# A nanobody against 5-formyltetrahydrofolate cyclo-ligase

The target is 5-formyltetrahydrofolate cyclo-ligase from Gammaproteobacteria.

Target sequence: MTASERKEEQRRELIRRRLALDEGQRERADAAISGAVRRLVDELDFGIIAGFVAHRGEPDLSAALSWLDEEDRAVLLPVVRDLDMHFRRWRPDAAMKANRFGIPEPVGSEGFAPAQIDLVLMPLVGFAADGARLGMGAGFYDRAFAFRHGRPDDLPRLVGVAYAVQEAESLPVDDWDVPLDGIITEQGLRWFE

Starting nanobody, numbered sequentially: EVQLQASGGGFVQPGGSLRLSCAASGSIFSAKIMGWFRQAPGKEREFVSAIYKSWGGFSYYADSVKGRFTISRDNSKNTVYLQMNSLRAEDTATYYCAPGYGVDDVSDYIYWGQGTQVTVSS

Modelled complex:
Amino acid sequence: MTASERKEEQRRELIRRRLALDEGQRERADAAISGAVRRLVDELDFGIIAGFVAHRGEPDLSAALSWLDEEDRAVLLPVVRDLDMHFRRWRPDAAMKANRFGIPEPVGSEGFAPAQIDLVLMPLVGFAADGARLGMGAGFYDRAFAFRHGRPDDLPRLVGVAYAVQEAESLPVDDWDVPLDGIITEQGLRWFE
Amino acid sequence: EVQLQASGGGFVQPGGSLRLSCAASGSIFSAKIMGWFRQAPGKEREFVSAIYKSWGGFSYYADSVKGRFTISRDNSKNTVYLQMNSLRAEDTATYYCAPGYGVDDVSDYIYWGQGTQVTVSS
């Protein structure tokens, strides 16, 4: 119970830090993040990558995802149904529809099971050096990738994407939280473990 | 310096059309979302429309303007447009454009430039 209250207070503070970045900082950081994503996918030859549409000041992955599609990789975006998260193929000219959160989702394209994905680029509110992460609290990624618990070397690789200011000294963790394998910020990729 | 300029307002009769433009500096135009808001005298600023830079230019509209207004963007000119058709008296307001990170919440928009006045009157 107290972990839930601490999560909410930290969530508010970390979102405030993220929203405080100016446009120049964001533009430079987004470019660096996109470069790191492209290098990661290229170096490990990932074929199926799930990204996200930036919401409330999250890093903008659109350039990296478009590049991955140009390189003939399957790029996926989340589709939310009720309490669950699904994944559908996205291309730059895809038909899209906003979900109940106002986030665009691809319509009519091929669906993929979470276990088919090689790399998941995960949005988050905060992260810590031990791989703990704090999301928006709805648990969509935790439920979708629960099968990764206890299997640290398996696919998909779960890599958070955030700005450096979103790092906290510590974050409260629940047993069902799916930890990150790594984090990409404008400072580069860092693997946890 | 931040440069954000909305233009294209004016007087028009009910049923008429106007096209607003929002020219922005390169750094402002690189924002993930550009939005249009409007404010009538004595009222709060309200959402009109928004468009993503990416994602195929995915666009949002307030219910009160759907089917009548169309937002578009021209990245080569660092400009966002709002085509307003079938204008009504209740569309009278000062129209503002702004860069943002959300959709219809004023608090998710970062900078506010000068507005452009739209007056719909017989």

The structures and binding effects described here are computed predictions, not measurements.

## 1. Y52L and I110L

The binder's Y52, in CDR2, rests against target V53 and P104, while its I110, in CDR3, grazes target E23. Changing both to leucine is predicted to be harmless, with no real gain. L52 only brushes P104, L110 still grazes E23, and binder Y101 loses its contacts with target R26 and G57. Position 52 apparently can manage without a ring. The starting design remains the current lead.

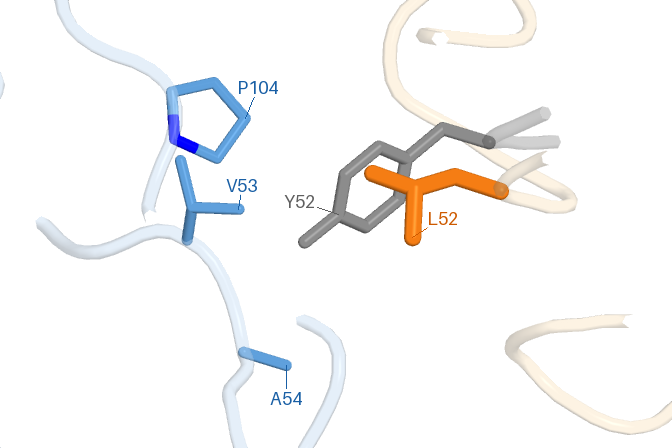
Y52L beside target V53, A54 and P104, with the old side chain gray, the new one orange and target residues blue. Only one of the repeated predictions is pictured each time, with dashes for its possible hydrogen bonds; only those that persist from model to model count as bonds in the text.

## 2. W55I and Y101S

The binder's W55, in CDR2, nestles among target F52, V53, S62, L65, L77 and W90. Its Y101, in CDR3, hydrogen-bonds to target E23 and R26 and lies against R26, R56 and G57. Shrinking both is predicted to be very damaging. No reliable binding mode emerges, plausibly because isoleucine and serine cover much less surface.

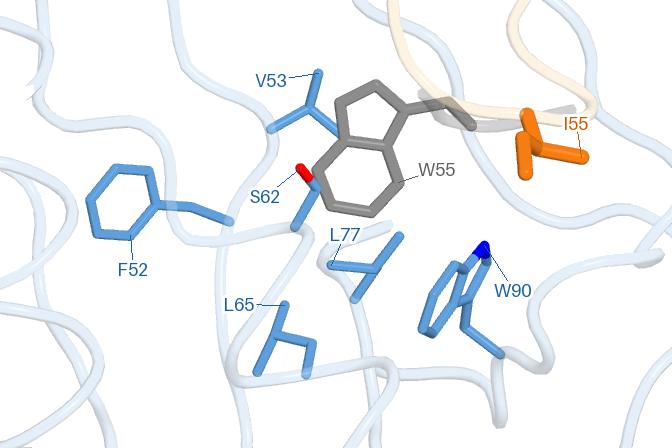
W55I laid onto the earlier design's pose, among target F52, V53, S62, L65, L77 and W90.

## 3. V103L and D108N

In the binder's CDR3, V103 skims target G102 and D108 forms a salt bridge with target R56. The mutations are predicted to be tolerated, without displacing the current lead. L103 packs against G102, neutral N108 hardly reaches R56, and binder framework residue Y60 loses its hydrogen bond to the G102 backbone. The salt bridge seems dispensable, though the added packing could mask its loss.

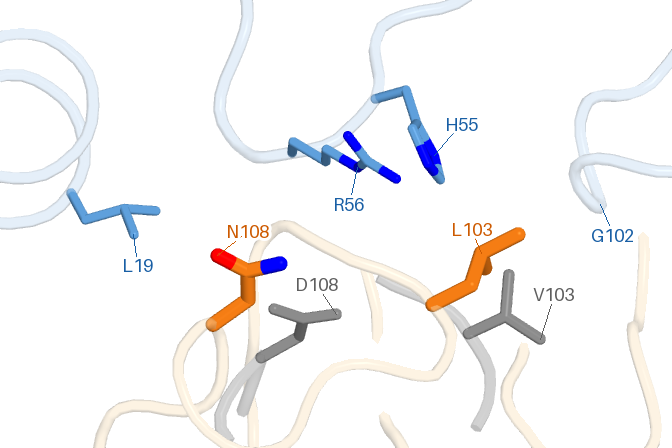
V103L and D108N near target H55, R56 and G102.

## 4. Y52I and Y111S

Binder Y52 contacts target V53 and P104, and binder Y111, in CDR3, lightly touches target E23. This pair is expected to hurt badly, and the complex cannot be modelled with confidence. Since leucine is accepted at 52, the cause may be isoleucine's branching next to the backbone or the missing ring at 111.

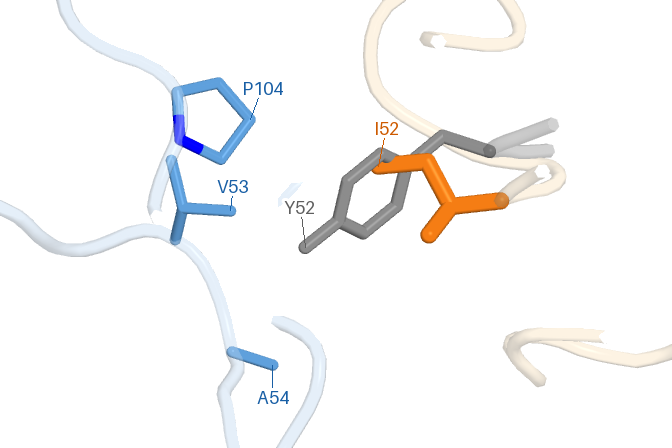
Y52I near target V53, A54 and P104.

## 5. S54T and W55L

In CDR2, binder S54 hydrogen-bonds to target S62, and W55 occupies the largely hydrophobic pocket around target L65, L77 and W90. The design is predicted to be severely harmful to binding and has no dependable pose. Leucine probably underfills the pocket, although threonine's extra methyl group may also interfere.

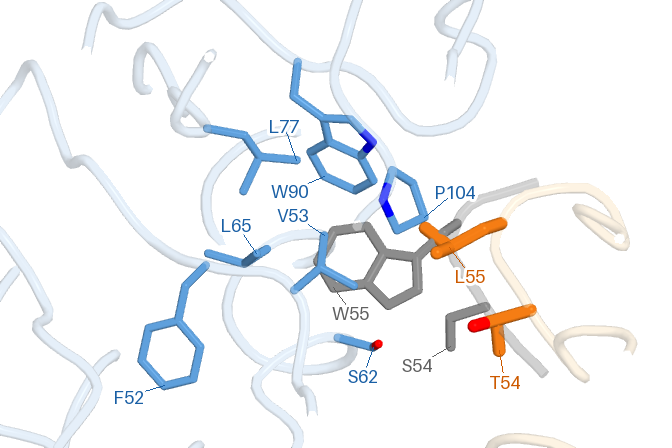
W55L and S54T with target V53, S62, L65, L77 and W90.

## 6. G56A and Y101W

Binder G56, in CDR2, makes no lasting target contact, whereas Y101 reaches target E23, R26, R56 and G57. Enlarging both is expected to hurt, and the binder's placement becomes uncertain. Alanine might restrict a turn that needs glycine's flexibility, or tryptophan might fit poorly among the charged target residues.

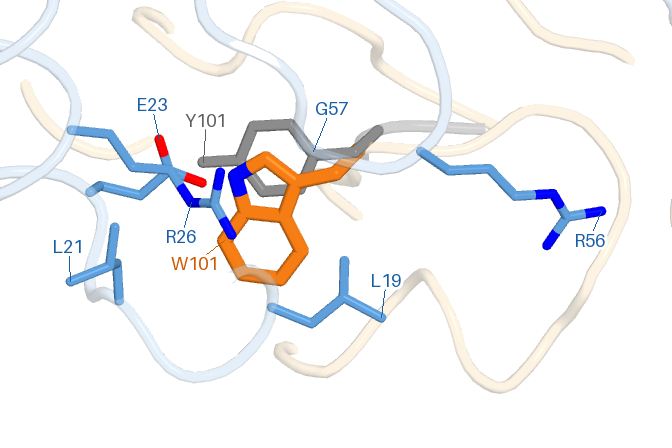
Y101W near target E23, R26, R56 and G57.

## 7. F58M and Y101N

The binder's F58, in CDR2, lies across target M96, K97, A98 and P104, and Y101 bonds to target E23 and R26. Replacing both rings is predicted to be highly damaging, leaving no trustworthy pose. Flexible methionine may be a poor substitute for a flat ring, and asparagine is short and polar; either could be responsible.

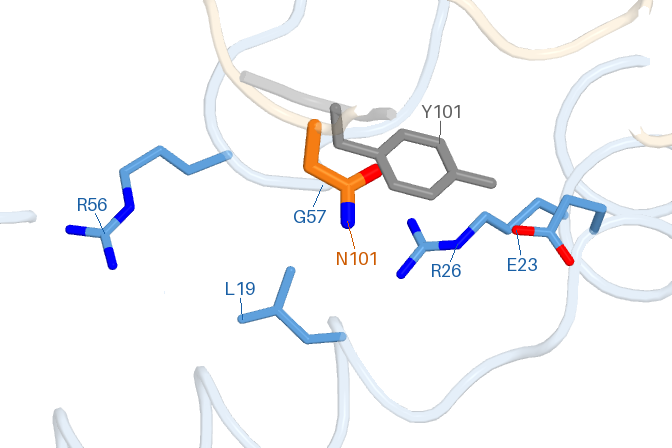
Y101N near target E23, R26, R56 and G57.

## 8. Y52N and S54I

Binder Y52 covers target V53 and P104, while S54 bonds to target S62. These mutations are expected to hurt greatly. No convincing complex forms in the model, perhaps because they mismatch both sites, putting an amide against nonpolar residues and a hydrocarbon where a hydroxyl was bonded.

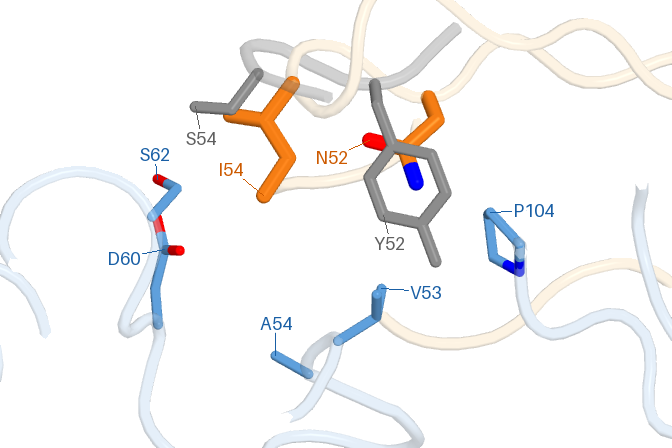
Y52N and S54I near target V53, S62 and P104.

## 9. S54G and G102S

The binder's S54 has its hydrogen bond to target S62, and its own G102, in CDR3, has no stable target contact. The exchange is predicted to be harmful, and the pose is unresolved. Glycine cannot supply the hydroxyl at 54, while serine at 102 may disturb the loop's shape.

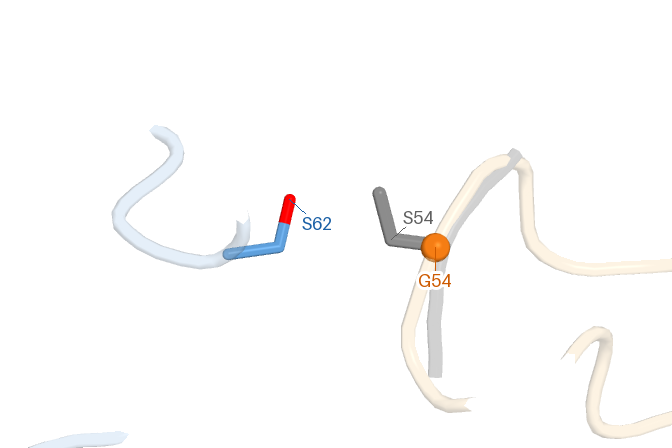
S54G beside target S62.

## 10. V103G and D108E

Binder V103 scarcely meets target G102, and D108 pairs with target R56. This design is predicted to be harmless but no better than the current lead. E108 keeps the salt bridge and packs against R56, G103 brushes target H55 and F101, and binder Y60 again loses its hydrogen bond. Both mutated positions appear permissive.

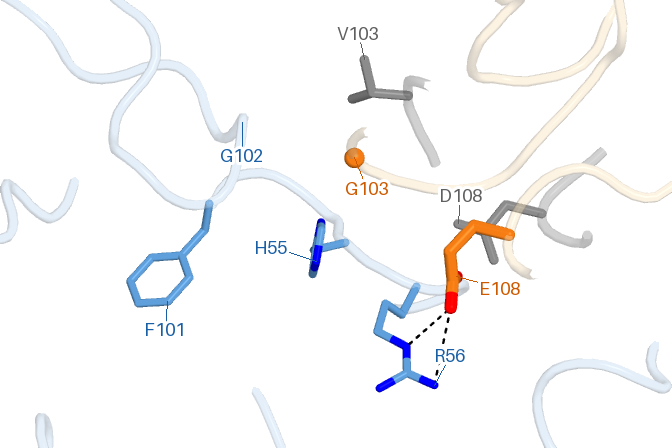
D108E and V103G near target H55, R56, F101 and G102.

## 11. Y52V and Y101W

Binder Y52 sits on target V53 and P104, and Y101 lies between target R26 and G57. The combination is predicted to be very harmful, with no credible pose. Valine branches next to the backbone like isoleucine, and W101 also appears in design 6, so both mutations are suspect.

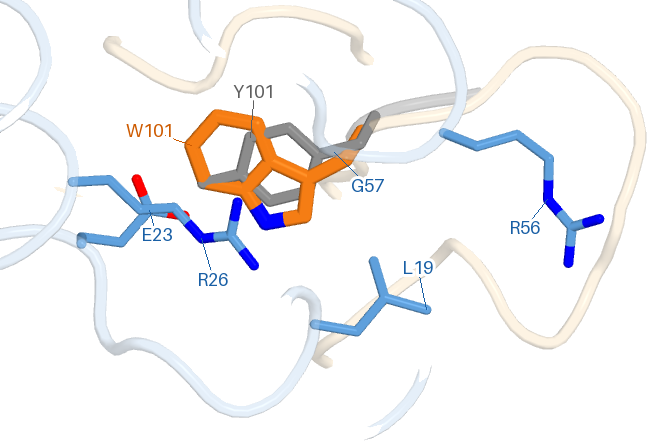
Y101W with target L19, E23, R26, R56 and G57.

## 12. Y101L and Y111F

Binder Y101 hydrogen-bonds to target E23 and R26, and Y111 just reaches E23. Removing both hydroxyls is predicted to be tolerated, with no net benefit, so the current lead stands. L101 packs against target L19, R26 and G57 and retains the backbone-to-backbone hydrogen bond with target R56; F111 makes no persistent contact. Nonpolar packing evidently can stand in for the polar bonds of Y101.

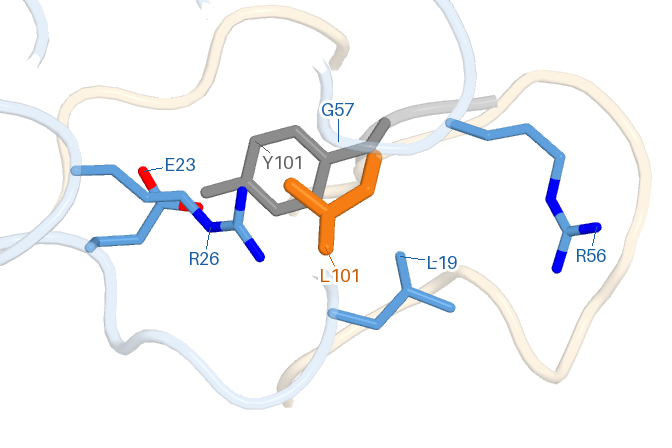
Y101L among target L19, E23, R26, R56 and G57.

## 13. F58L and Y101T

Binder F58 covers target M96, K97, A98 and P104, and Y101 leans on target R26 and G57. The two mutations are expected to hurt severely, and no pose is well supported. Leucine may cover the F58 patch inadequately, or threonine may lack the reach that leucine has at 101.

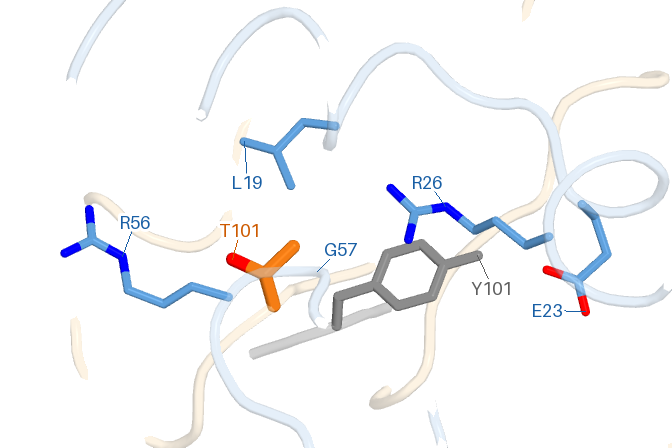
Y101T near target L19, E23, R26, R56 and G57.

## 14. W55Y and F58I

Binder W55 fills the pocket by target L77 and W90, and F58 rests on the patch by target M96 and P104. Changing them together is predicted to be heavily damaging. The model finds no reliable arrangement, suggesting that at least one site needs its original ring shape.

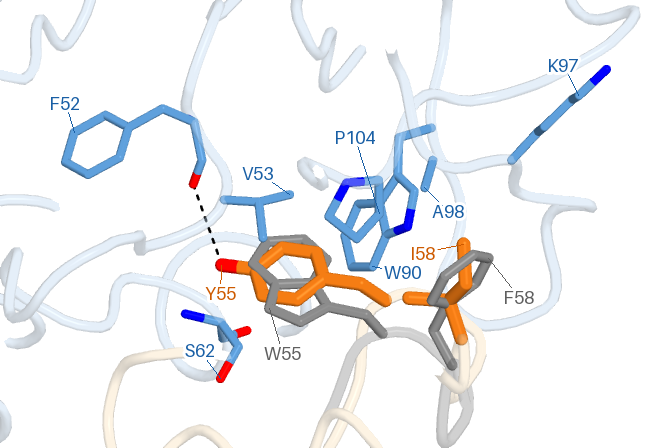
W55Y and F58I near target V53, W90, K97, A98 and P104.

## 15. S27N and K32Y

In CDR1, binder S27 grazes target E23. Binder K32 packs against target A54 and D60 and forms a salt bridge with target D30, but lies near the positively charged target R26. The pair is predicted to be highly advantageous and becomes the current lead.

Y32 packs against target A54, H55 and D60 and hydrogen-bonds to the backbone of target H55, R56 and G57. N27 only brushes target E23 and E27, while binder Y111 now packs against and bonds to E23. Y32 is the likelier contributor, since it removes a charge repulsion and engages the target loop, although it is not tested alone.

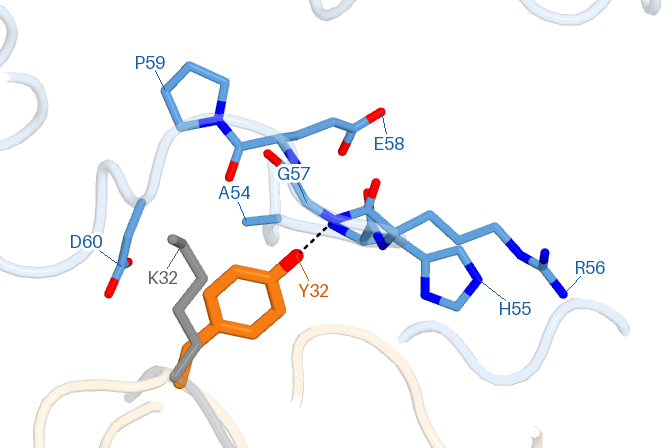
K32Y along target A54, H55, R56, G57 and D60.

## 16. F29K and Y101R

Binder F29, in CDR1, has no consistent target contact. In the current lead, Y101 packs against target R26 and G57 and shares a backbone hydrogen bond with target R56. Adding two positive charges is expected to help, and both are carried forward.

K29 forms a salt bridge with target E27, and R101 forms one with target E23. Binder S30 gains a hydrogen bond to E23 as Y111 loses its own, and Y32 gives up its bonds to H55 and R56 while packing against G57. Complementing the helix's glutamates seems to outweigh placing R101 near R26.

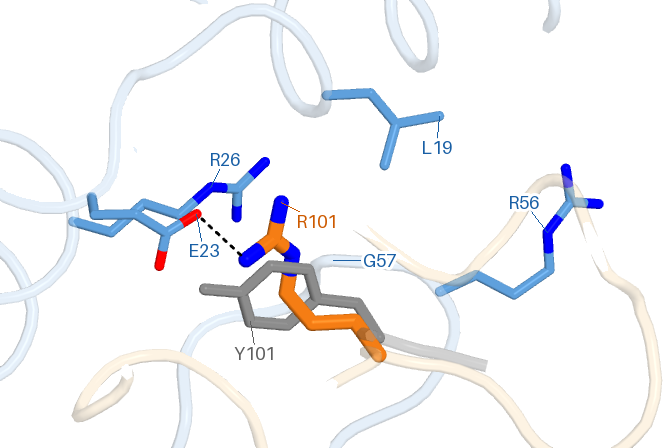
Y101R near target E23, R26, R56 and G57.

## 17. N27S and K53R

Binder N27 now hydrogen-bonds to target E27, while binder K53, in CDR2, makes no steady contact. Restoring serine and introducing arginine is predicted to be helpful, and this design becomes the current lead. S27 keeps the bond, R53 stays clear of the target, and binder S30 packs against target E23. However, K29 loses its salt bridge and R101 its backbone bond, so the contacts do not readily explain the gain.

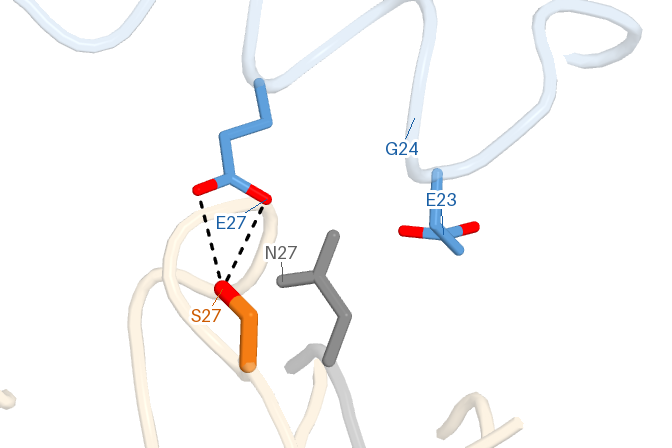
N27S near target E23, G24 and E27.

## 18. R101L and Y111D

Binder R101 forms a salt bridge with target E23 and packs against target R26, while Y111 rests on E23. These mutations are predicted to be very harmful and are not kept. L101 contacts target R56 and G57, D111 has no stable contact, and binder S27 and S30 lose their hydrogen bonds to the helix. Leucine is accepted in design 12, so the likely problem is trading a positive charge for a negative one near E23.

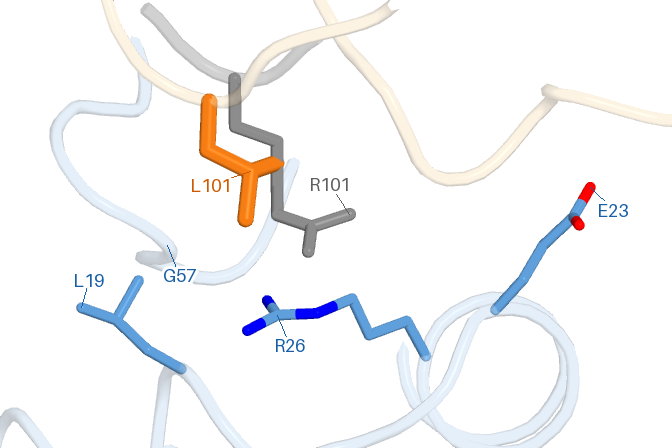
R101L near target L19, E23, R26 and G57.

## What the predictions favor

Design 17 is the best overall. It carries F29K, K32Y, K53R and Y101R, has a confidently modelled interface, and is predicted to bind far better than the starting nanobody.

Final sequence: EVQLQASGGGFVQPGGSLRLSCAASGSIKSAYIMGWFRQAPGKEREFVSAIYRSWGGFSYYADSVKGRFTISRDNSKNTVYLQMNSLRAEDTATYYCAPGRGVDDVSDYIYWGQGTQVTVSS

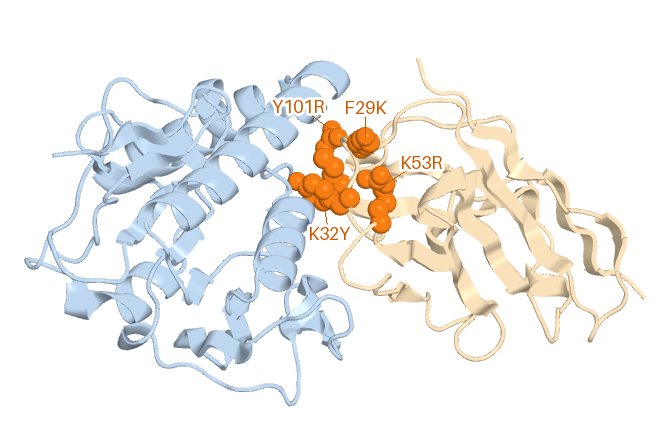
The final complex, with the target pale blue, the binder pale orange and side chains that differ from the start as orange spheres.

The predictions favor a large aromatic core in the binder's CDR2: W55 in the pocket around target L65, L77 and W90, and F58 across target M96 to A98 and P104. Beside them, binder position 54 appears to suit serine, bonded to target S62, and position 52 takes tyrosine or leucine against target P104. Every design altering 54, 55 or 58 fares worse, though always with a second mutation present.

At binder position 32, tyrosine is favored over lysine for packing and bonding along the target's A54 to D60 loop. The helix bearing target E23 and E27 favors hydrogen-bond donors and positive charge, supplied by binder S27, K29, S30 and R101, with Y111 packed alongside. Binder positions 103 and 108 appear forgiving. The models argue against smaller side chains at 55 and 58, short polar ones at 101, isoleucine, valine or asparagine at 52, and negative charge near target E23.